# A nanobody against a cullin neddylation protein, side chain by side chain

The starting design is a 115-residue nanobody resting on a mostly helical surface of its target, the Defective in cullin neddylation protein from Neocallimastigaceae. Every structure and outcome here is computed, and none is measured in an experiment.

The target: MDFFRSMKNKIPSLREELNDSEIFKKIYRFAFLFGRQETQRSLELDIAIGLWQLLLPNKFKHLELWCDYLQNEYKRAISRDTWNLLLEFVNTVDEKMTNYDADGAWPVLIDNFVEYAKPIINNEN

The starting nanobody: QVQLQESGGGLVQPGGSLRLSCAASGSSIRGLILGWYRQPPGKQREWVATIIMTWLKFYADSVKGRFAISRDNAKNTVYLQMNDLKPEDTAVYYCNAYNILTDSWGQGTQVTVSS

Modelled complex:
């Protein structure tokens, strides 16, 4: 897979810049464009999952649950809006998702994930 | 920092099989992209296989269909099952774990395929 090997080779030169949250956000958003096939508007699911695993370690508590949900329930390519807004979700919504506003401007996929995830995360049956 | 140690190498005849293990210590392999690389005698290190999560797997063309990568997060271990081995598979095999923050390598295990 050329894409992930290419990203691996670039990471050392980027690490010092990734400490700045605004620079990280720009690199994160650019990764969508870099990973997208030139003929498509959306990002292939396998590529999106790999990029999230690469870029979001220790930033997203529920990263594994998110990726498993996408593989098992969603199975479709990722829109630019979903890609960009996942980082906003990670930065602004707490680990138990208690401050999640279902009436906010979230993509339907993130709304659906929150409904799926809350019972599991809160362990309240 | 994760520390990685490969094992399971050895001498095997062509057509044979070996299973390599890479035990991690110091921290969890969760959240890391894991891979196997190899360095044939007198050649540069080359990529063999990558696993993302427990199920998203990629292979070099030269090993596709013969090698299988897997991971067990509970045992903090990554594996490489090598089947139908050929003399050109002879190399030191290294495991690697990385993400945006870290890039860790094992010390390697020798695999020799010879009659």
């Amino acid at each position: 897979m050329d894409f992930f090997r290419s990203m691996k080779n670039k990471i050392p030169s980027l690490r010092e810049e990734l400490n700045d949250s605004e620079i990280f956000k720009k690199i994160y958003r650019f990764a969508f464009l870099f990973g997208r096939q030139e003929t498509q508007r959306s990002l292939e699911l396998d590529i999106a999952i790999g990029l999230w695993q690469l870029l979001l370690p220790n930033k997203f508590k529920h990263l594994e649950l998110w990726c498993d949900y996408l593989q098992n329930e969603y199975k479709r390519a990722i829109s630019r809006d979903t890609w960009n807004l996942l980082l906003e979700f990670v930065n602004t919504v707490d680990e138990k998702m208690t401050n999640y506003d279902a009436d906010g401007a979230w993509p339907v996929l993130i709304d659906n994930f929150v409904e799926y995830a809350k019972p599991i995360i809160n362990n309240e049956n | 920092q994760v520390q990685l140690q490969e094992s399971g190498g050895g001498l095997v005849q062509p057509g044979g099989s070996l299973r390599l293990s890479c035990a991690a210590s110091g921290s969890s392999i969760r959240g890391l992209i894991l891979g196997w690389y190899r360095q044939p005698p007198g050649k540069q290190r080359e990529w063999v296989a990558t696993i993302i999560m427990t199920w998203l797997k990629f292979y070099a063309d030269s090993v596709k269909g013969r090698f299988a990568i897997s991971r067990d997060n509970a045992k903090n271990t990554v594996y490489l099952q090598m089947n139908d081995l050929k003399p050109e598979d002879t190399a030191v095999y290294y495991c690697n774990a990385y993400n945006i923050l870290t890039d860790s390598w094992g010390q390697g295990t020798q695999v020799t395929v010879s009659s």

Numbering runs sequentially along each chain, without an antibody scheme. In the binder's CDR2 loop, Ile52, Met53, Trp55 and Leu56 lie across the target's Asp46 to Gln53 stretch and reach its Cys67 and Gln71. In CDR3, Ile100 sits among target Ile11, Leu18, Leu55 and Pro57. Binder Ile33 and Tyr98 both meet target Leu54, and salt bridges join binder Arg30 and Asp103 to target Glu64 and Lys8, respectively.

## CDR1, CDR2 and the helix around target Gln53

Would L32F+F58Y+Y98F hurt how this binder sticks? Leu32 has no lasting contact, Phe58 lies against target Met1 and Phe4, and Tyr98 against target Lys8 and Leu54.

No, it is predicted to help greatly, and this becomes the working design, the base for further mutations. Phe32 makes a backbone hydrogen bond to target Gln53, which binder Arg30 and Ile33 now also engage. Phe98 keeps the old partners, while Tyr58 keeps only target Met1. CDR1 may be better seated, though no single mutation can take the credit.

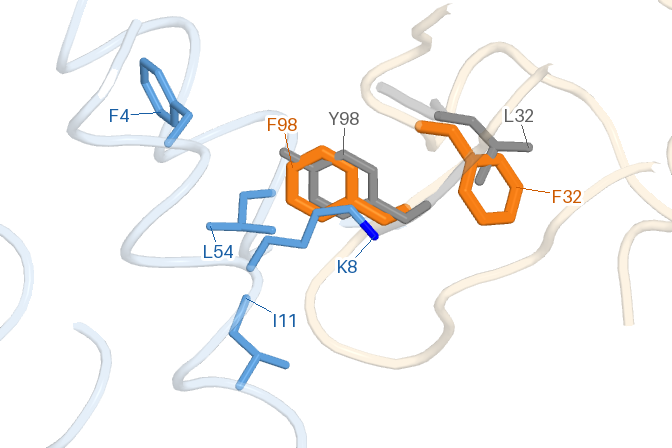
Y98F and L32F, with old side chains in gray, new ones in orange, and target Phe4, Lys8, Ile11 and Leu54 in blue. Each close-up shows one of several predicted models, with close polar atoms joined by dashes; the text follows the consensus of the predictions, so the two can differ.

What's the verdict on M53R? Met53 nestles against target Ile49, Gln53, Leu63 and Cys67.

Unfavourable, with much weaker predicted binding. Arg53 forms salt bridges with target Glu64 and Asp68 but leaves target Leu63 and Gln53, and binder Phe32 and Ile33 lose that glutamine too. Charge pairs compete with water, and these probably cannot repay the lost packing.

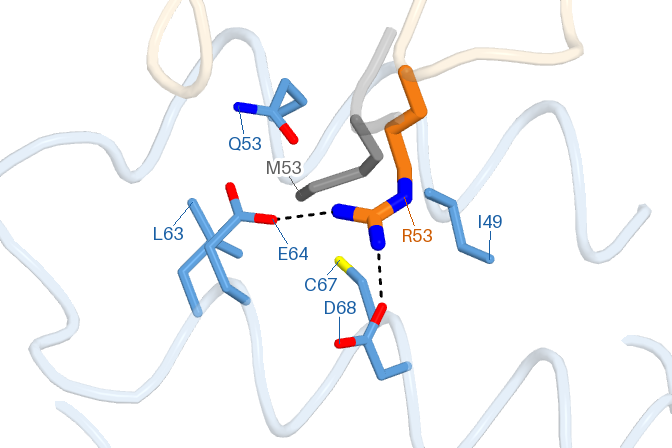
M53R among target Ile49, Gln53, Leu63, Glu64, Cys67 and Asp68.

Where does G31Y+I33Q+I52L land relative to the working design? Gly31 grazes target Gln53 and Pro57, Ile33 leans on the same glutamine, and Ile52 covers target Phe4, Ile49 and Gly50.

Far below it in predicted binding. The variant cannot be placed reliably, so there are no contacts to explain why. Bulk in place of glycine, a polar group at 33 and different branching at 52 are all plausible causes.

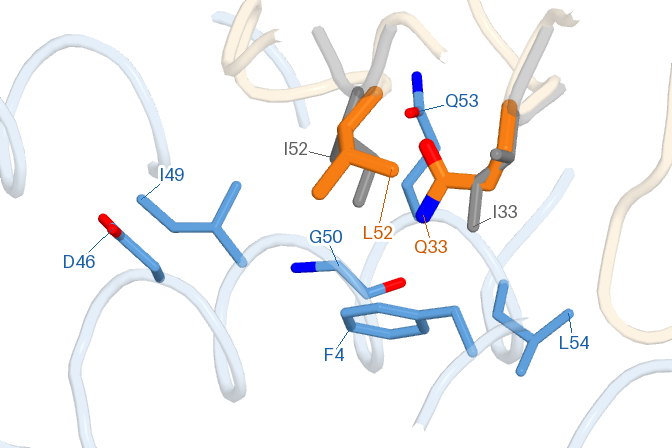
I33Q and I52L laid onto the earlier design's pose, near target Phe4, Ile49, Gly50 and Gln53.

Does F32Y+I33V+D103E hurt or help? Phe32 and Ile33 both engage target Gln53, and Asp103 pairs with target Lys8.

It hurts modelled binding. All three replacements keep those interactions, Val33 adds target Leu54, and binder Tyr37 and Asn96 gain hydrogen bonds to target Lys8. The contacts do not account for the decline.

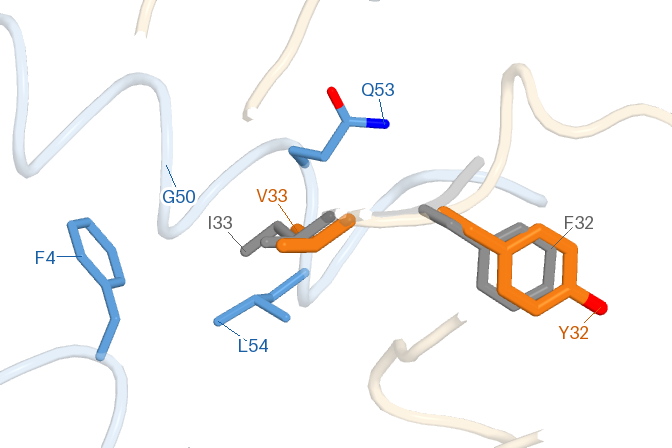
I33V and F32Y beside target Phe4, Gly50, Gln53 and Leu54.

Is I33H+M53T+F98E predicted to be the better binder? Ile33 touches target Gln53, Met53 spans target Ile49, Gln53, Leu63 and Cys67, and Phe98 meets target Lys8 and Leu54.

No, it is predicted to be far worse. His33 finds new partners, including a hydrogen bond to the backbone of target Gly50, but short Thr53 hardly reaches the surface and Glu98 loses target Leu54. CDR1's backbone bonds to target Gln53 also go. Making three hydrophobic side chains polar likely sacrifices too much packing.

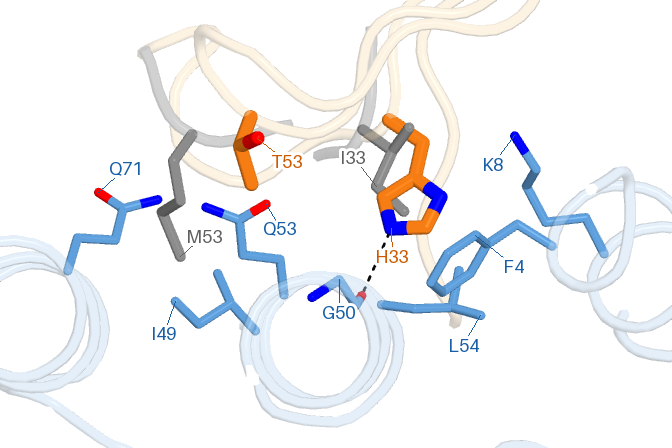
I33H and M53T with target Phe4, Ile49, Gly50, Gln53 and Leu54.

## Position 100 and the surrounding loops

Would F32L+M53R+I100L weaken the grip? Phe32 bonds to target Gln53, and Met53 fills the patch beside it. Ile100 sits in its hydrophobic pocket, bonded backbone to backbone with target Leu54.

Yes, a large loss is predicted. Leu100 reaches target Phe24 but gives up target Leu54 and Pro57, backbone bond included. Leu32 only brushes target Gln53, and Arg53 pairs with target Asp68. The lost backbone bonds may matter, although M53R is already costly alone.

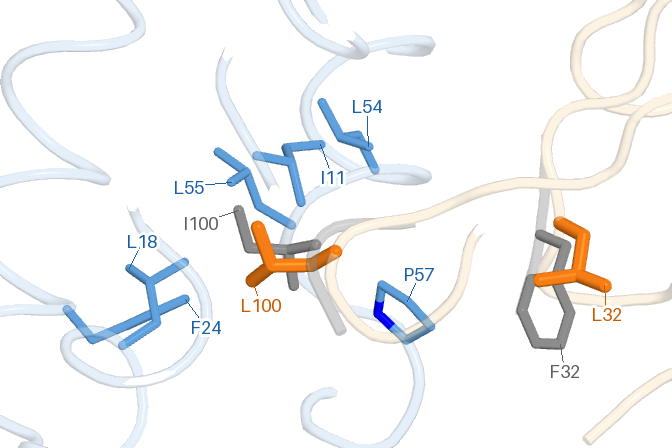
I100L and F32L with target Ile11, Leu18, Phe24, Leu54, Leu55 and Pro57.

What's the verdict on M53R+N96I+I100Y? Met53 and Ile100 start from those same sites, while Asn96 scarcely reaches target Lys8.

Favourable: predicted binding improves, and all three mutations enter the working design. Tyr100 trades target Ile11 for Phe24 and Lys59, keeps the backbone bond to target Leu54, and adds a hydrogen bond to the backbone of target Pro57. Ile96 rests on target Lys8, and Arg53 hydrogen-bonds to target Gln53. Tyrosine plausibly suits a greasy pocket with a polar rim. Since M53R alone hurts, its companions probably supply the gain, but this trial cannot separate them.

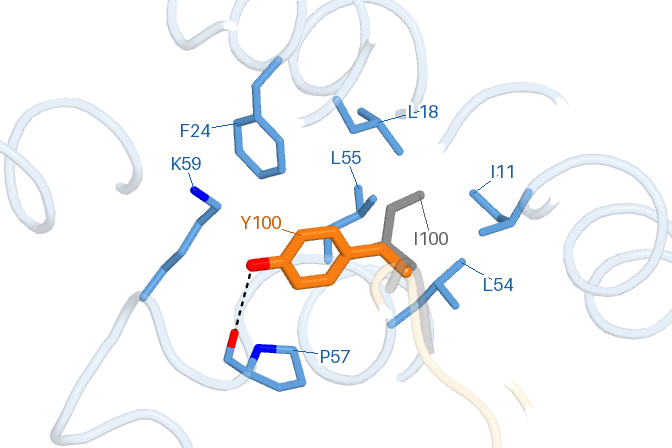
I100Y among target Ile11, Leu18, Phe24, Leu54, Leu55, Pro57 and Lys59.

Where does I52A+Y59P+N99R land against this new working design? Ile52 touches target Phe4, Gly50 and Gln53, and binder Tyr59 has no stable partner. Asn99 lies on target Pro57 and makes a backbone bond to target Arg15.

Far below it, by prediction, and without a trustworthy binding geometry. Alanine removes packing, proline may distort the binder's strand, and arginine may be too large, but their shares are unknown.

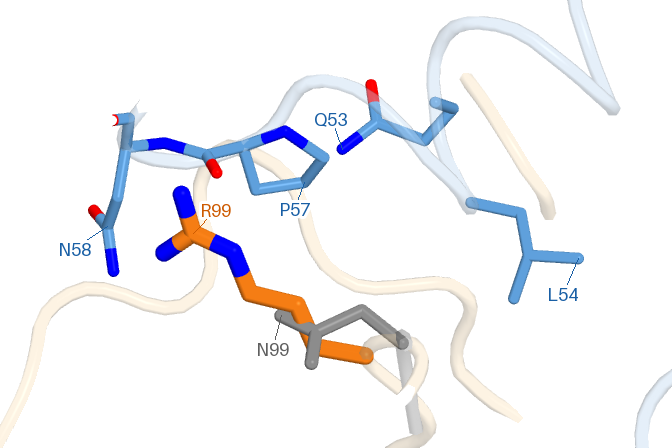
N99R laid onto the earlier design's pose, beside target Gln53, Leu54, Pro57 and Asn58.

Does F98H hurt or help? The Phe98 ring lies against target Lys8 and Leu54.

It hurts predicted binding badly, and no convincing complex emerges. Histidine is smaller and more polar, probably a poor match for a leucine and the hydrocarbon stem of a lysine. Both phenylalanine and the original tyrosine offer them a six-carbon ring.

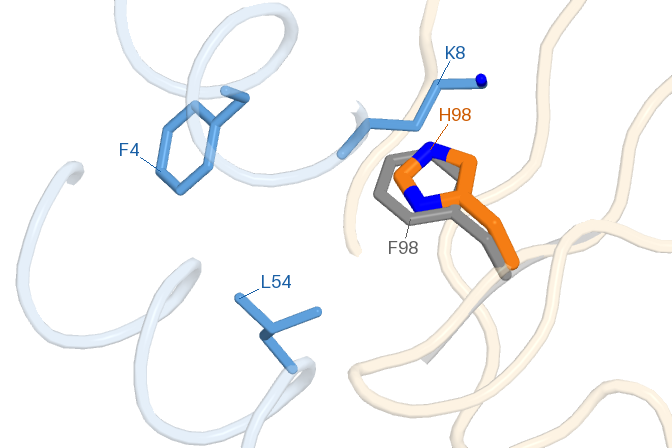
F98H laid onto the earlier design's pose, with target Phe4, Lys8 and Leu54.

Is I52V+W55V+Y100F expected to bind better? Ile52 covers target Phe4, Gly50 and Gln53, Trp55 meets target Ile49 and Cys67 and hydrogen-bonds to target Gln71, and Tyr100 occupies the pocket by target Phe24.

No, it is expected to be far worse, and its placement is uncertain. Each mutation trims a side chain, and two remove hydrogen-bonding groups. Hydrophobicity alone seems insufficient, though the missing tyrosine hydroxyl cannot be singled out.

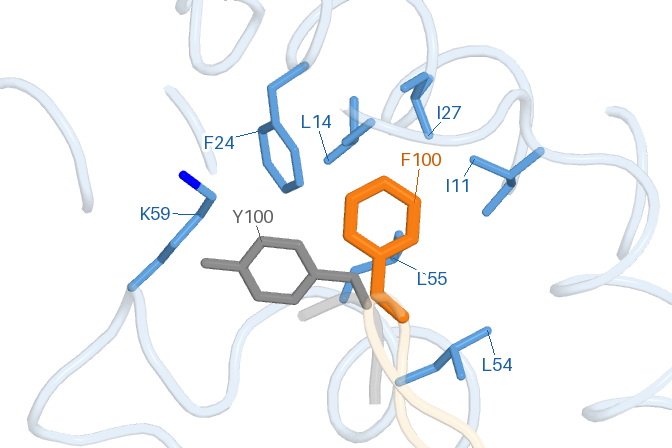
Y100F with target Ile11, Leu14, Phe24, Ile27, Leu54, Leu55 and Lys59.

## CDR3 and the patch around target Phe4

Would T102I hurt binding? Thr102 makes a backbone hydrogen bond to target Arg15.

No, it is actually predicted to help, and it joins the working design. Ile102 loses that bond and merely skims target Lys8. Elsewhere, binder Ile33 and Phe98 gain target Phe4, Trp47 shifts from target Arg5 to Asp2, and Arg53 leaves target Cys67. The benefit looks indirect, perhaps a resettling of the binder toward the target's first helix.

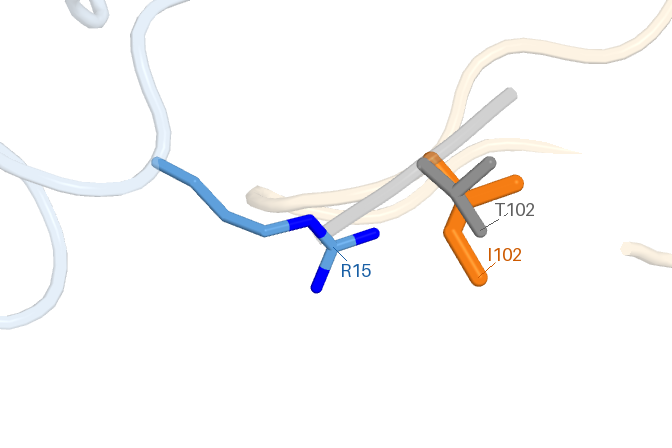
T102I beside target Arg15.

What's the verdict on N99S? Asn99 rests on target Pro57, and its backbone bond now goes to target Lys8.

Unfavourable, with far weaker computed binding. Ser99 loses the proline and bonds to target Arg15 instead, while binder Ile33 and Phe98 let go of target Phe4. Asparagine's extra reach may help hold the loop in position.

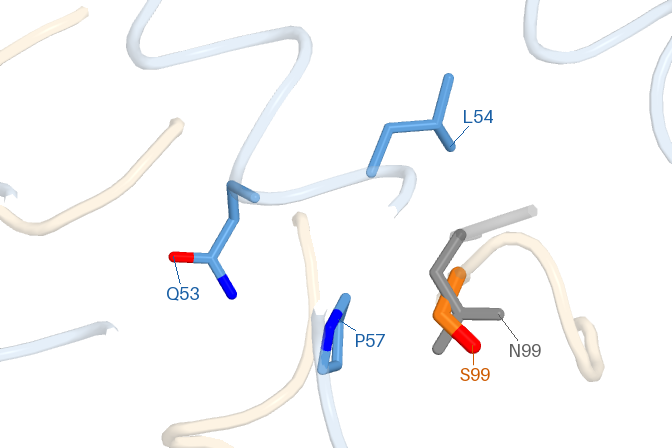
N99S near target Gln53, Leu54 and Pro57.

Where does N99I land, replacing the same asparagine against target Pro57?

Far below the working design in modelled binding, with no dependable pose to inspect. Since a smaller polar residue and a branched hydrophobic one both fare poorly, the site probably depends on asparagine's combination of shape and polarity.

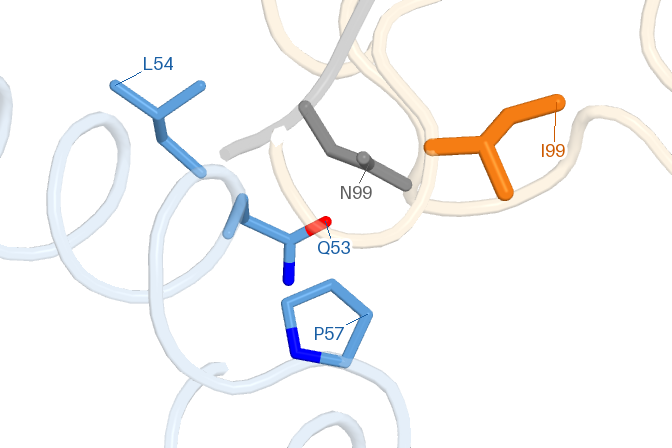
N99I near target Gln53, Leu54 and Pro57.

Does I33V on its own hurt or help? Ile33 now bridges target Phe4, Gln53 and Leu54.

It hurts, and the predicted loss is large. Val33 retains only target Leu54, and binder Phe98 slips off target Phe4 and Arg5. Valine is just one carbon smaller, but that carbon seems necessary to span this patch. It may also have contributed to the decline with F32Y+I33V+D103E.

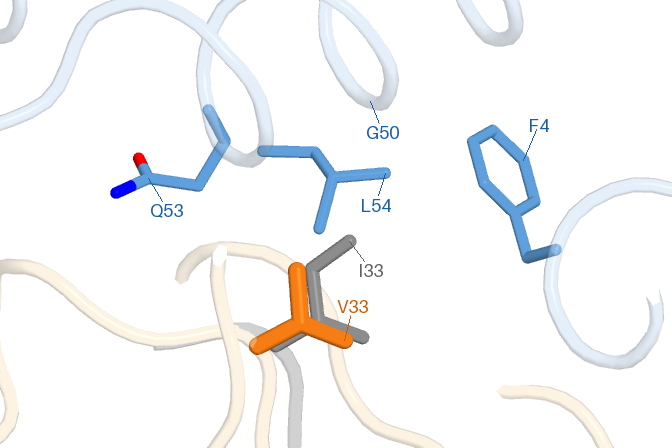
I33V with target Phe4, Gly50, Gln53 and Leu54.

Is L101Y predicted to make a better binder? Leu101 lies along target Arg15.

No, it is predicted to be much worse. Tyr101 hydrogen-bonds to the backbone of target Leu55, but neighbouring Tyr100 loses target Leu18 and Lys59 while gaining target Ile11. Target Lys8 leaves binder Phe98 and engages binder Ile102 and Asp103. The new bond apparently comes at the price of rearranging CDR3.

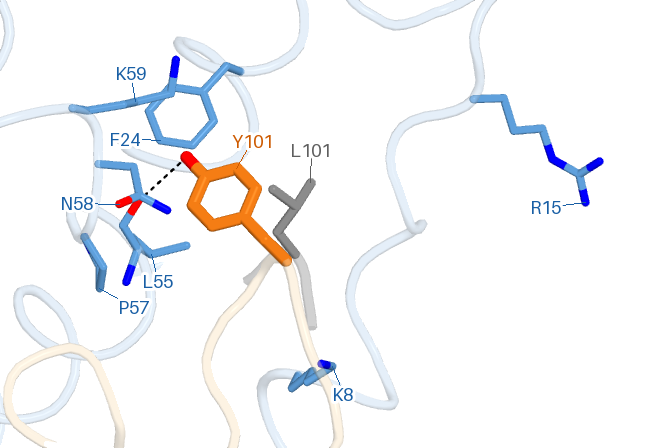
L101Y with target Lys8, Arg15, Leu55, Pro57 and Lys59.

Would I33R+L56Y+F98L hurt how the binder sticks? Ile33 and Phe98 share target Phe4 and Leu54, while Leu56 covers target Asp46 and Ile49.

Yes, it is predicted to hurt severely, leaving no reliable model of the complex. Putting a charge in the hydrophobic patch while removing the neighbouring ring is a plausible cause, although Tyr56 could contribute.

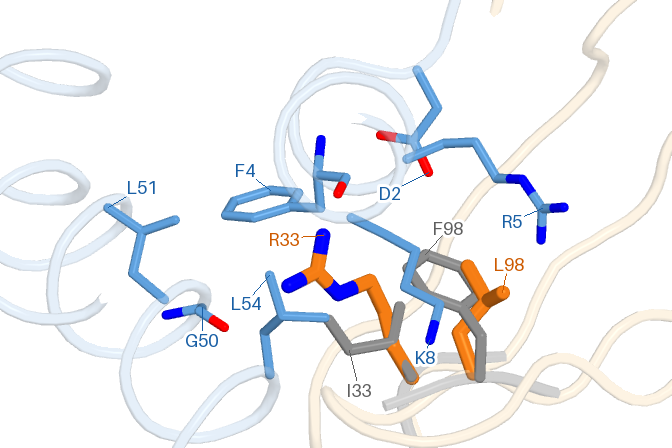
I33R and F98L laid onto the earlier design's pose, near target Phe4, Arg5, Lys8 and Leu54.

## The whole interface

The best design carries L32F+M53R+F58Y+N96I+Y98F+I100Y+T102I. It is predicted to bind far better than the start, through a confidently modelled interface.

Its sequence: QVQLQESGGGLVQPGGSLRLSCAASGSSIRGFILGWYRQPPGKQREWVATIIRTWLKYYADSVKGRFAISRDNAKNTVYLQMNDLKPEDTAVYYCIAFNYLIDSWGQGTQVTVSS

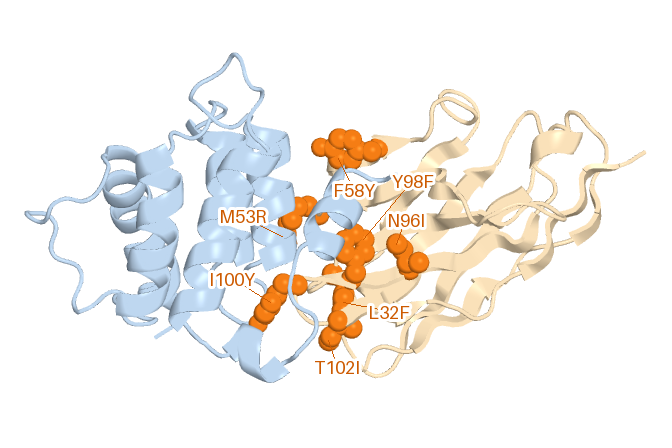
The final complex, with the target pale blue, the binder pale orange, and side chains that differ from the start as orange spheres.

So what does this target want? The predictions favor close hydrophobic cover for target Phe4 and Leu54, supplied by isoleucine at binder position 33 and phenylalanine at 98. In CDR3, they favor asparagine at 99 against target Pro57, leucine at 101 along target Arg15, and isoleucine at 102. Tyrosine at 100 fills the pocket lined by target Leu18, Phe24 and Leu55 while keeping a backbone bond to target Leu54, though its support comes from combined mutations.

With the same caveat, the predictions favor retaining binder Ile52, Trp55 and Leu56 as substantial hydrophobic side chains around target Ile49 and Gly50, and keeping CDR1 close to target Gln53. Binder Arg53 is present in the best design, but the only direct comparison strongly favors methionine.

The changes to avoid are shrinking position 33, making 33 or 98 strongly polar, replacing Asn99, and giving up close packing for an extra salt bridge or hydrogen bond.